The starting design is an 89-residue minibinder that lies across an M48 family metallopeptidase from Moraxellaceae.

The target sequence is MPSLLSQWQPKVGKKAAAIRLRQMSSRWGSCNTLSEKITLNTHLASYPLGCLAYVLVHELCHLYHANHSANFWKSVENAMPDYKYWHDLLK

The binder starts as PPPLPSIVTAEEEAEEEAADAAGLYSFGLSEEEMRRSIERKLRRASPEERETVRALAQLAREANYSYSQALAITLRVLMHQERRRRAAQ

Co-folded model of the target and the binder:
């Protein structure tokens, strides 16, 4: 079974320098654009796999665009065309 | 918890990593005890829950976590899922 990293990093076109997994109270993930370290919220395991994949893609896309600009969302949609479905489940 | 604020300062990230690492080491169970508990909880989980937990456990193995830390992350996740199921009954 392919890992989420091997599946989605090529589709985004960026690699995280490190992945951290922690319980977070106020966000589903984070990206430090200087260190290129991505953190994913372990509570995502209580949601469908697509939600976990979407947050990974979202944080990887911050390696192209620091803010949630139109270009950011274009990068997300390019990697994951159905991202809106998973995004809506996390609201 | 929504929404998804995605950028943190290096100081905030260092503090979060230190707190996370400390929490992961303080589970109080041996590796064997964690493995047995994980196995039991996975058998009770739904196929969808198992799928997402296994994907997250694989991320932990690919990250620079020790074997014990990966087990602790996995067990914490399964305990959270079990609590959610019980609260929904």
């Amino acid at each position: 079974m392919p890992s989420l990293l091997s599946q989605w990093q090529p589709k985004v076109g960026k690699k995280a320098a490190a992945i951290r997994l922690r319980q977070m109270s106020s966000r589903w993930g984070s990206c430090n654009t200087l260190s290129e370290k991505i953190t994913l919220n372990t509570h995502l395991a209580s949601y469908p796999l697509g939600c976990l994949a979407y947050v990974l893609v979202h944080e990887l896309c911050h390696l192209y665009h620091a803010n949630h600009s139109a270009n950011f969302w274009k990068s997300v949609e390019n990697a994951m065309p159905d991202y809106k479905y998973w995004h809506d489940l996390l609201k | 918890p929504p929404p998804l604020p995605s950028i943190v300062t290096a100081e905030e990230e260092a503090e979060e990593e230190a707190a996370d690492a400390a929490g992961l080491y303080s589970f109080g169970l041996s590796e064997e005890e964690m493995r047995r508990s994980i196995e039991r909880k996975l058998r009770r989980a739904s196929p969808e829950e198992r799928e997402t937990v296994r994907a997250l456990a694989q991320l932990a193995r690919e990250a620079n976590y020790s074997y014990s830390q990966a087990l602790a992350i996995t067990l914490r996740v399964l305990m959270h899922q079990e609590r959610r199921r019980r609260a929904a009954q």

Every structure and effect on binding described here is a prediction model's informed guess, not a measurement.

The binder's N-terminal loop runs past target Arg27, Trp28 and His62, and its first helix forms salt bridges with target Arg22 and Lys37. Its third helix lays Thr52, Leu56 and Leu59 on a hydrophobic surface that includes target Leu5, Leu21, Ala45 and Leu52. Binder Tyr65 follows in a loop, and the fourth helix covers the target from Thr42 to Ser46. This is our first working design, the best so far, on which each mutant is built and against which it is judged.

The first mutant is Ala10Ile/Leu59Phe. Ala10, in the first helix, grazes target Asn32, while Leu59 rests on target Leu4, Leu5 and Leu52. The resulting binder is predicted to be far looser than the working design. Ile10 finds target Leu34 and Phe59 reaches further leucines, but binder Thr52 loses a hydrogen bond to the target backbone. The bulky ring may unseat the helix, though the two changes cannot be separated.

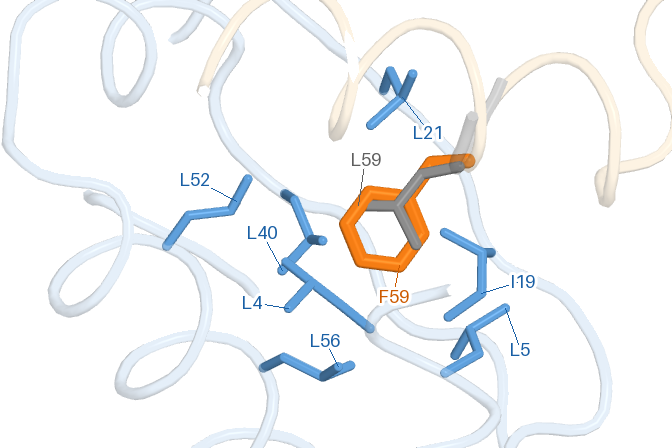
Leu59Phe among target Leu5, Leu21, Leu40 and Leu52, with the old side chain gray, the new one orange and target residues blue. The close-ups each come from a single predicted structure, whose polar contacts are dashed; the text follows the consensus of the predictions, so the two can differ.

In Glu48Ala/Gln58Arg/Tyr65Phe, the two third-helix residues being replaced touch target Pro48 and Ser3, respectively. Tyr65 lies against target Arg20 and Leu21 and hydrogen-bonds to the latter's backbone. Following these changes, the complex shows severely impaired binding in the model. The binder cannot be placed reliably, so there are no new contacts to explain why.

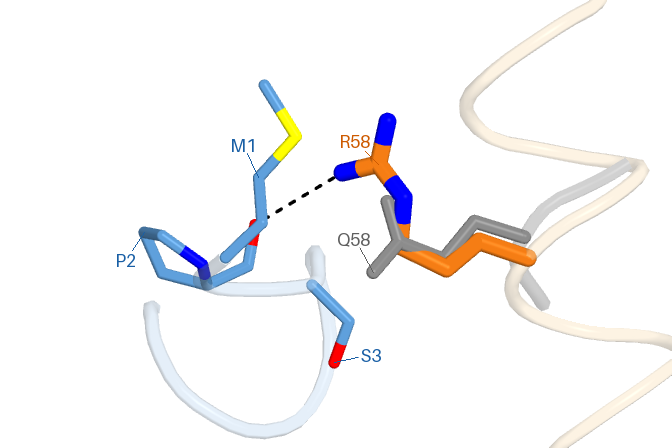
Gln58Arg beside target Met1, Pro2 and Ser3.

Val8Ala/Glu51Arg/Tyr65Phe shortens a loop residue touching target Ser30, reverses a charge beside target Leu49, and removes the tyrosine hydroxyl near target Leu21. The prediction: probably a much worse binder. Again no dependable bound arrangement emerges. The missing hydroxyl is a suspect shared with the previous mutant, but neither tests it alone.

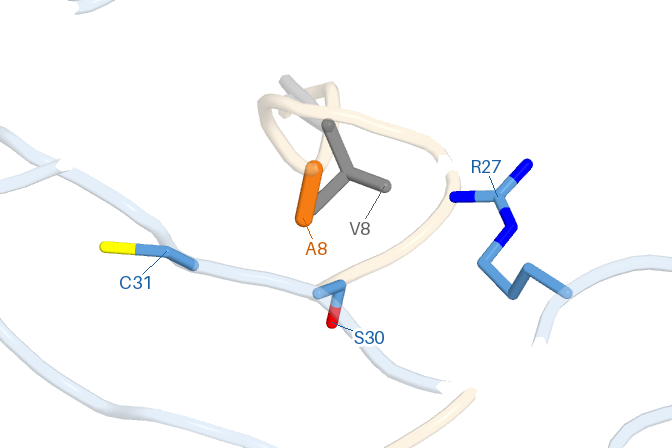
Val8Ala near target Arg27, Ser30 and Cys31.

Next comes Leu4Met/Leu56Glu/Ile73Val. Binder Leu4 leans on target Trp28, binder Leu56 on target Leu21 and Thr42, and Ile73, in the fourth helix, on that same Leu21. This mutant is expected to hold the target more loosely than the working design. Met4 gains neighbors and Val73 keeps its partner, but Glu56 now touches only target Leu52. A carboxylate is costly to strip of water, and this greasy surface probably offers little in return.

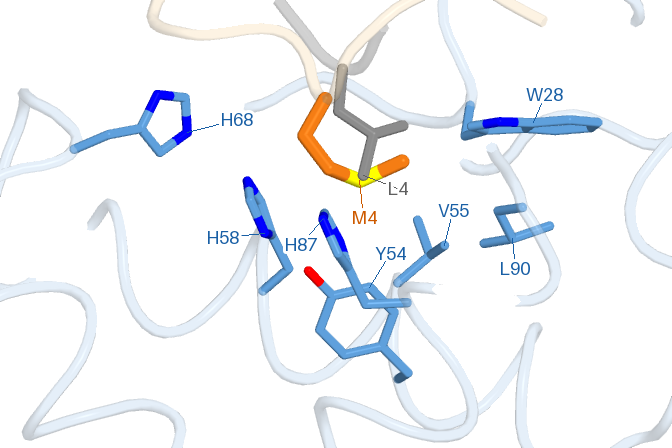
Leu4Met with target Trp28, Tyr54, Val55 and His58.

Glu51Phe/Leu56Phe/Tyr65Phe replaces the residues facing target Leu49, the Leu21 and Thr42 pair, and the strand at Arg20 and Leu21. With these changes, computed binding is essentially unchanged, and the working design stays. Phe51 adds target Met1, and Phe56 spreads onto target Leu44, Ala45 and Leu52, while Phe65 cannot make the tyrosine's hydrogen bond. Better packing may be offsetting that loss.

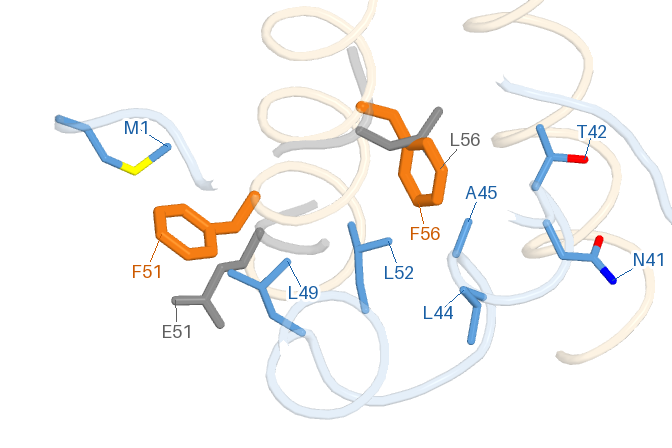
Leu56Phe and Glu51Phe with target Met1, Thr42, Leu44, Ala45, Leu49 and Leu52.

Tyr65Gln/Arg84His alters two residues that hydrogen-bond to the target backbone, Tyr65 at Leu21 and the fourth helix's Arg84 at Ser46. The model's verdict is a probable large loss of binding. Gln65 holds no lasting contact, and His84 only skims target His43 and Ser46. Both side chains are plausibly too short to do their predecessors' work.

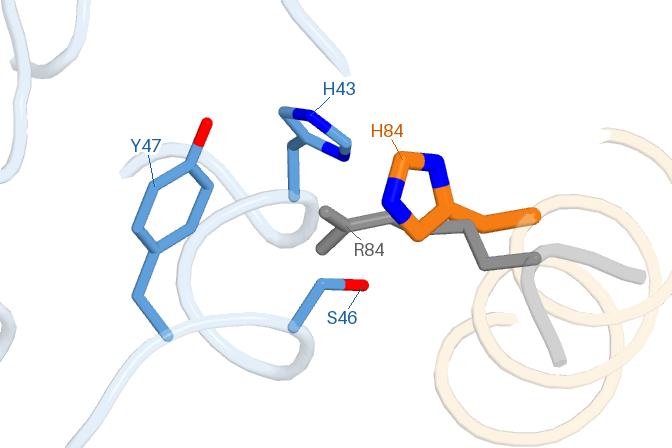
Arg84His beside target His43, Ser46 and Tyr47.

Glu51Ile/Leu59Phe/Glu62Gln stays within the third helix. Glu51 touches target Leu49, Leu59 sits in the leucine cluster, and Glu62 hydrogen-bonds to target Ser3 while resting on Leu5. The result is predicted to be a far looser binder than the working design. Ile51 keeps its contact, but Gln62 loses the hydrogen bond. Phe59 again gathers hydrophobic neighbors while binder Thr52 loses its original hydrogen bonds, which strengthens the suspicion that a ring here displaces the helix.

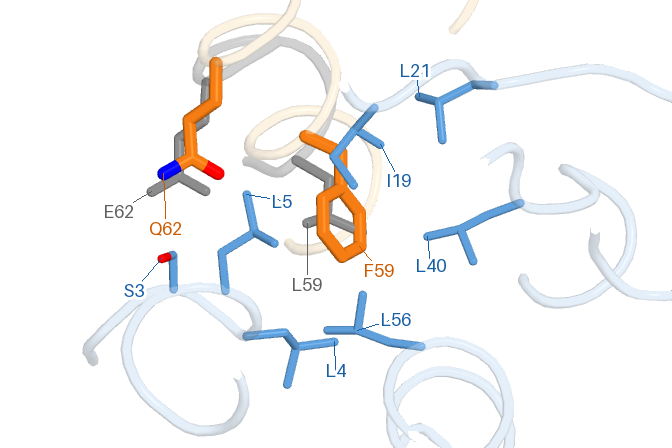
Leu59Phe and Glu62Gln with target Ser3, Leu4, Leu5, Ile19 and Leu21.

In Pro3Ser/Ala63Gly/Gln81Leu, the loop proline grazes target Ser26 and Arg27, Ala63 in the third helix touches target Ile19, and Gln81 in the fourth bonds to the backbone of target Ala45. Following these changes, the complex shows improved predicted binding, and this becomes the working design. Binder Ser3 pairs its backbone with those of target Ser26 and Trp28, perhaps helped by the amide hydrogen that proline lacks. Gly63 largely lets go of Ile19, and Leu81 settles on target Ala45 and Ser46. Any of the three could account for the gain.

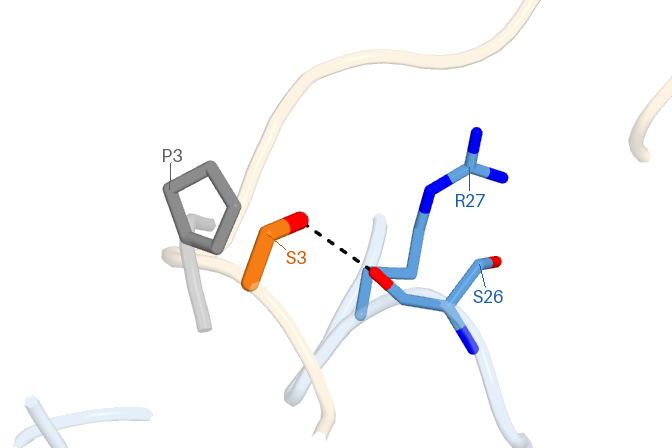
Pro3Ser alongside target Ser26 and Arg27.

On that background comes Glu12Arg/Leu56Phe. Glu12, in the first helix, brushes target Arg27, and binder Leu56 now touches target Ala45 and Leu52. The computed outcome: probably a better binder, so both changes are carried forward. Phe56 keeps those partners and adds target Leu21, Thr42 and Leu44, while the backbone of binder Gly63 gains a hydrogen bond to target Arg20. Arg12 puts a positive charge close to Arg27, which should be unfavorable, so the ring is the likelier contributor, although it is not tested alone.

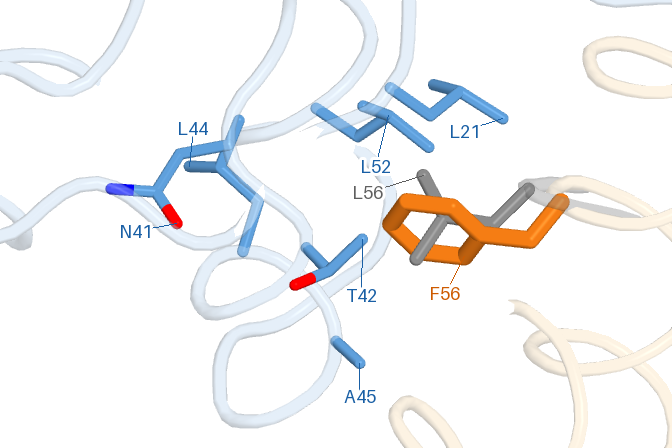
Leu56Phe among target Leu21, Thr42, Leu44, Ala45 and Leu52.

Ser3Ile/Leu4Tyr/Ser6Phe enlarges three residues in the binder's N-terminal loop. In the working design, the first two only skim target Trp28 and other loop residues, and Ser6 touches target His62. The mutant is modelled as binding about as tightly and is not kept. Ile3 lodges against target Trp28 and Leu90, but both aromatic rings make only glancing contact, suggesting they find no pocket.

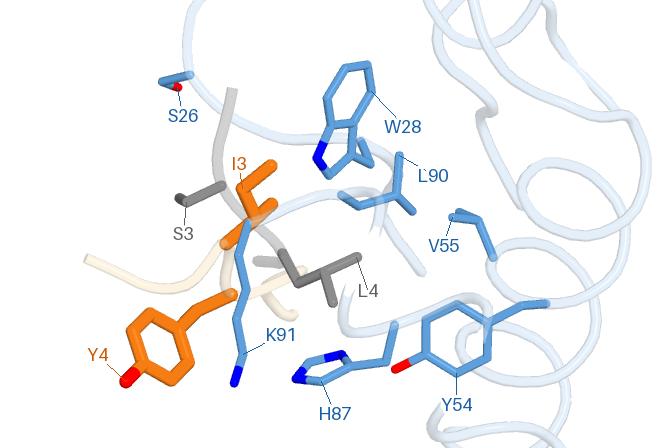
Ser3Ile and Leu4Tyr near target Ser26, Trp28, Tyr54 and Leu90.

Leu59Arg/Glu62Asp replaces the leucine now lying on target Leu5, Leu21 and Leu52, and shortens the glutamate bonded to target Ser3. After these changes, predicted binding is badly impaired. The model settles on no reliable placement, so we have only chemistry to go on: arginine would bring a charge among leucines, and aspartate might fall short of the serine.

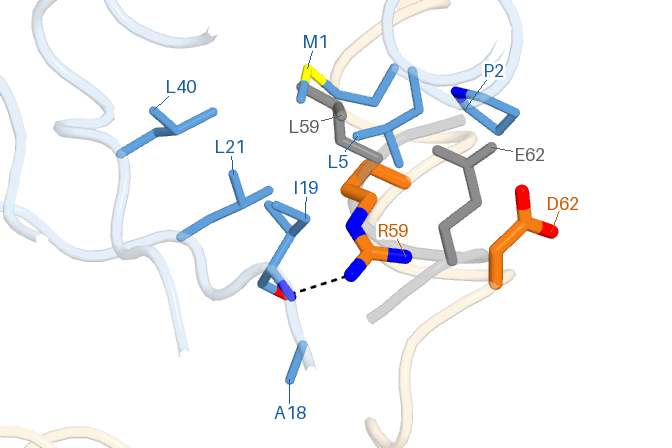
Leu59Arg and Glu62Asp with target Leu5, Ile19, Leu21 and Leu40.

In Pro2Thr/Ala60Leu/Tyr65Trp, binder Pro2 starts on target Trp28, Ala60 in the third helix grazes target Leu21, and Tyr65 holds target Arg20 and Leu21. By prediction, this is probably a far worse binder. Thr2 has no stable partner, Leu60 meets Leu21, and Trp65 keeps only Arg20, without the hydrogen bond. Binder Glu62 and Gly63 lose their hydrogen bonds too, so the added bulk may be prying this region off the target.

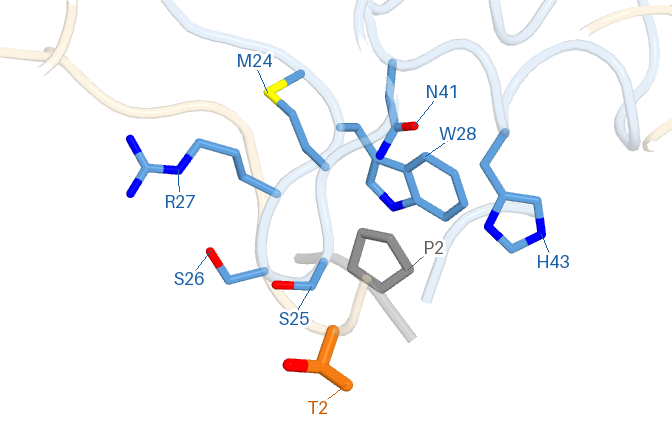
Pro2Thr near target Ser25, Ser26, Arg27 and Trp28.

Glu62Ser/Arg76Tyr swaps the glutamate on target Ser3 and Leu5, and a fourth-helix arginine that bonds to target Gln23 and lies on Thr42. The resulting binder is expected to be much looser than the working design. Tyr76 preserves both of those interactions, whereas Ser62 loses the hydrogen bond and scarcely reaches Leu5. Binder Gly63 and Tyr65 also lose contacts with the target strand. Position 62 looks the likelier cause, though the tyrosine is not cleared.

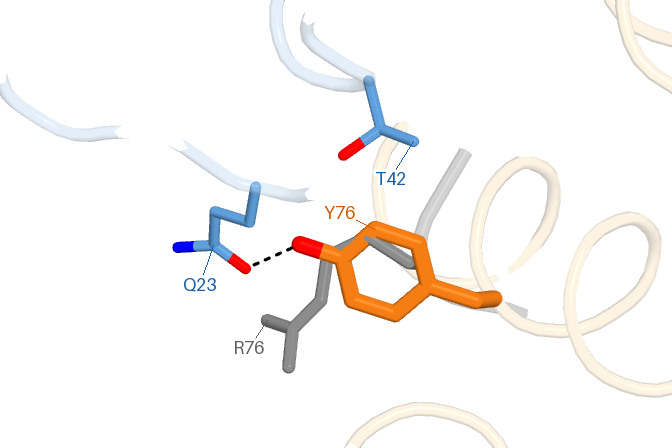
Arg76Tyr beside target Gln23 and Thr42.

Tyr25Val/Arg54Glu/Leu59Met alters a loop tyrosine on target Arg22 and Gln23, a third-helix arginine on target Met1, and the leucine in the hydrophobic cluster. Following these changes, the complex shows about the same computed binding, so the working design stands. Val25 and Glu54 lose steady contact, suggesting those interactions are dispensable. Met59 touches target Leu21, Leu40 and Leu52, and its flexible chain may fit where a rigid ring does not.

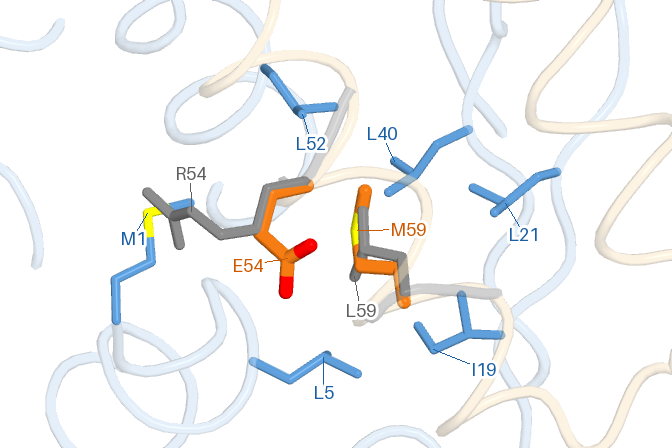
Leu59Met and Arg54Glu with target Met1, Leu21, Leu40 and Leu52.

Thr52Ile/Arg76Lys changes the threonine resting on target Ala45 and the arginine on target Gln23 and Thr42. The prediction: probably a neutral pair, and it is not adopted. Ile52 still touches Ala45, and Lys76 retains both partners. The threonine makes no hydrogen bond to the target in this working design, so its hydroxyl presumably has little to lose.

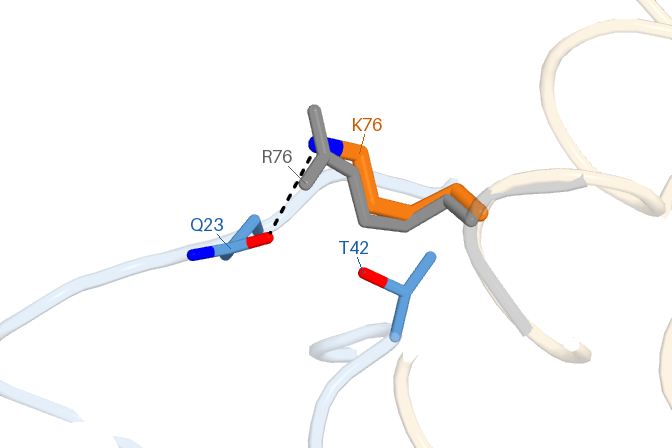
Arg76Lys beside target Gln23 and Thr42.

In Glu17Leu/Ala55Gly/Gly63Val, Glu17 in the first helix forms a salt bridge with target Lys37, Ala55 brushes target Leu4, Leu49 and Leu52, and the Gly63 backbone bonds to target Arg20. This mutant is predicted to bind far more loosely than the working design. Leu17 trades the salt bridge for contact with Arg20, Gly55 has no lasting partner, and Val63 meets target Ile19 but loses the hydrogen bond. Binder Phe56 and Leu59 shed contacts as well. Valine may act as a wedge, though the lost charge or a helix-weakening glycine could also matter.

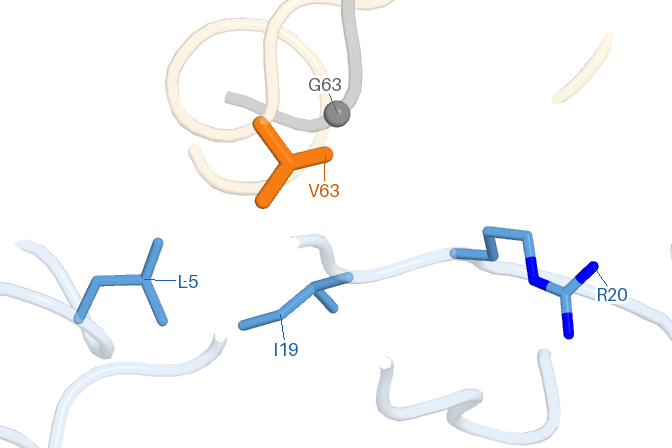
Gly63Val near target Leu5, Ile19 and Arg20.

Ser6Pro/Arg54Val replaces the loop serine on target His62 and the arginine on target Met1. With these changes, modelled binding is about the same, and the working design is retained. Pro6 only grazes target Ala66 and Asn67, while Val54 still touches Met1. Neither original side chain appears essential.

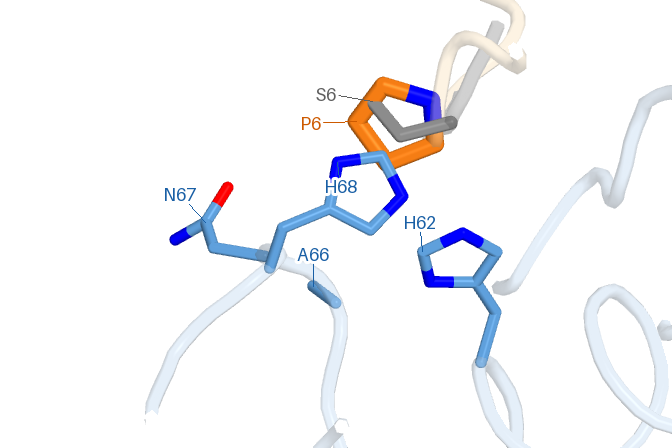
Ser6Pro near target His62, Ala66, Asn67 and His68.

The best design overall carries Pro3Ser/Glu12Arg/Leu56Phe/Ala63Gly/Gln81Leu. It is predicted to bind far better than the start, with a confidently modelled interface.

Its sequence is PPSLPSIVTAEREAEEEAADAAGLYSFGLSEEEMRRSIERKLRRASPEERETVRAFAQLAREGNYSYSQALAITLRVLMHLERRRRAAQ

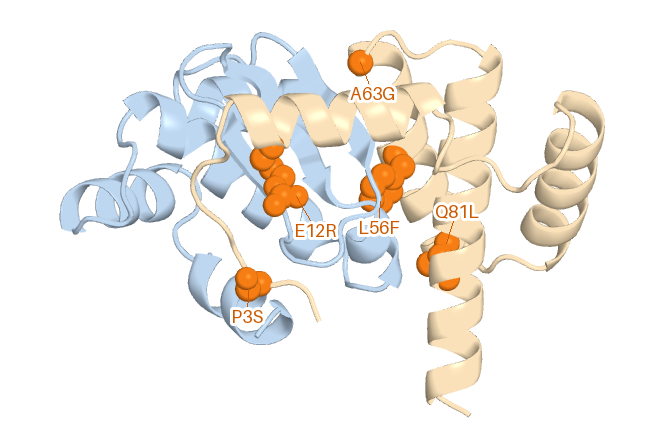
The whole final complex, with the target pale blue, the binder pale orange and side chains that differ from the start as orange spheres.

For this target, the predictions favor a helix fitted closely to the hydrophobic surface around target Leu5, Leu21, Ala45 and Leu52. Since every mutant combines changes, the preferences at single positions are inferences. Binder position 56 suits a broad hydrophobic ring such as phenylalanine, whereas position 59 suits leucine or methionine. Glycine at 63 appears to let the backbone approach target Arg20.

Around that core, the predictions favor keeping binder Glu62 on target Ser3 and binder Tyr65 on the backbone of target Leu21. The best design also keeps first-helix glutamates facing target Arg22, Arg27 and Lys37, and a long hydrogen-bond donor at 76 for target Gln23, where lysine seems as suitable as arginine. Binder positions 6, 25 and 54 look more forgiving. The changes to avoid are a charge at 56 or 59, a ring at 59, a branched residue at 63, and anything that gives up the hydrogen bonds of 62 or 65.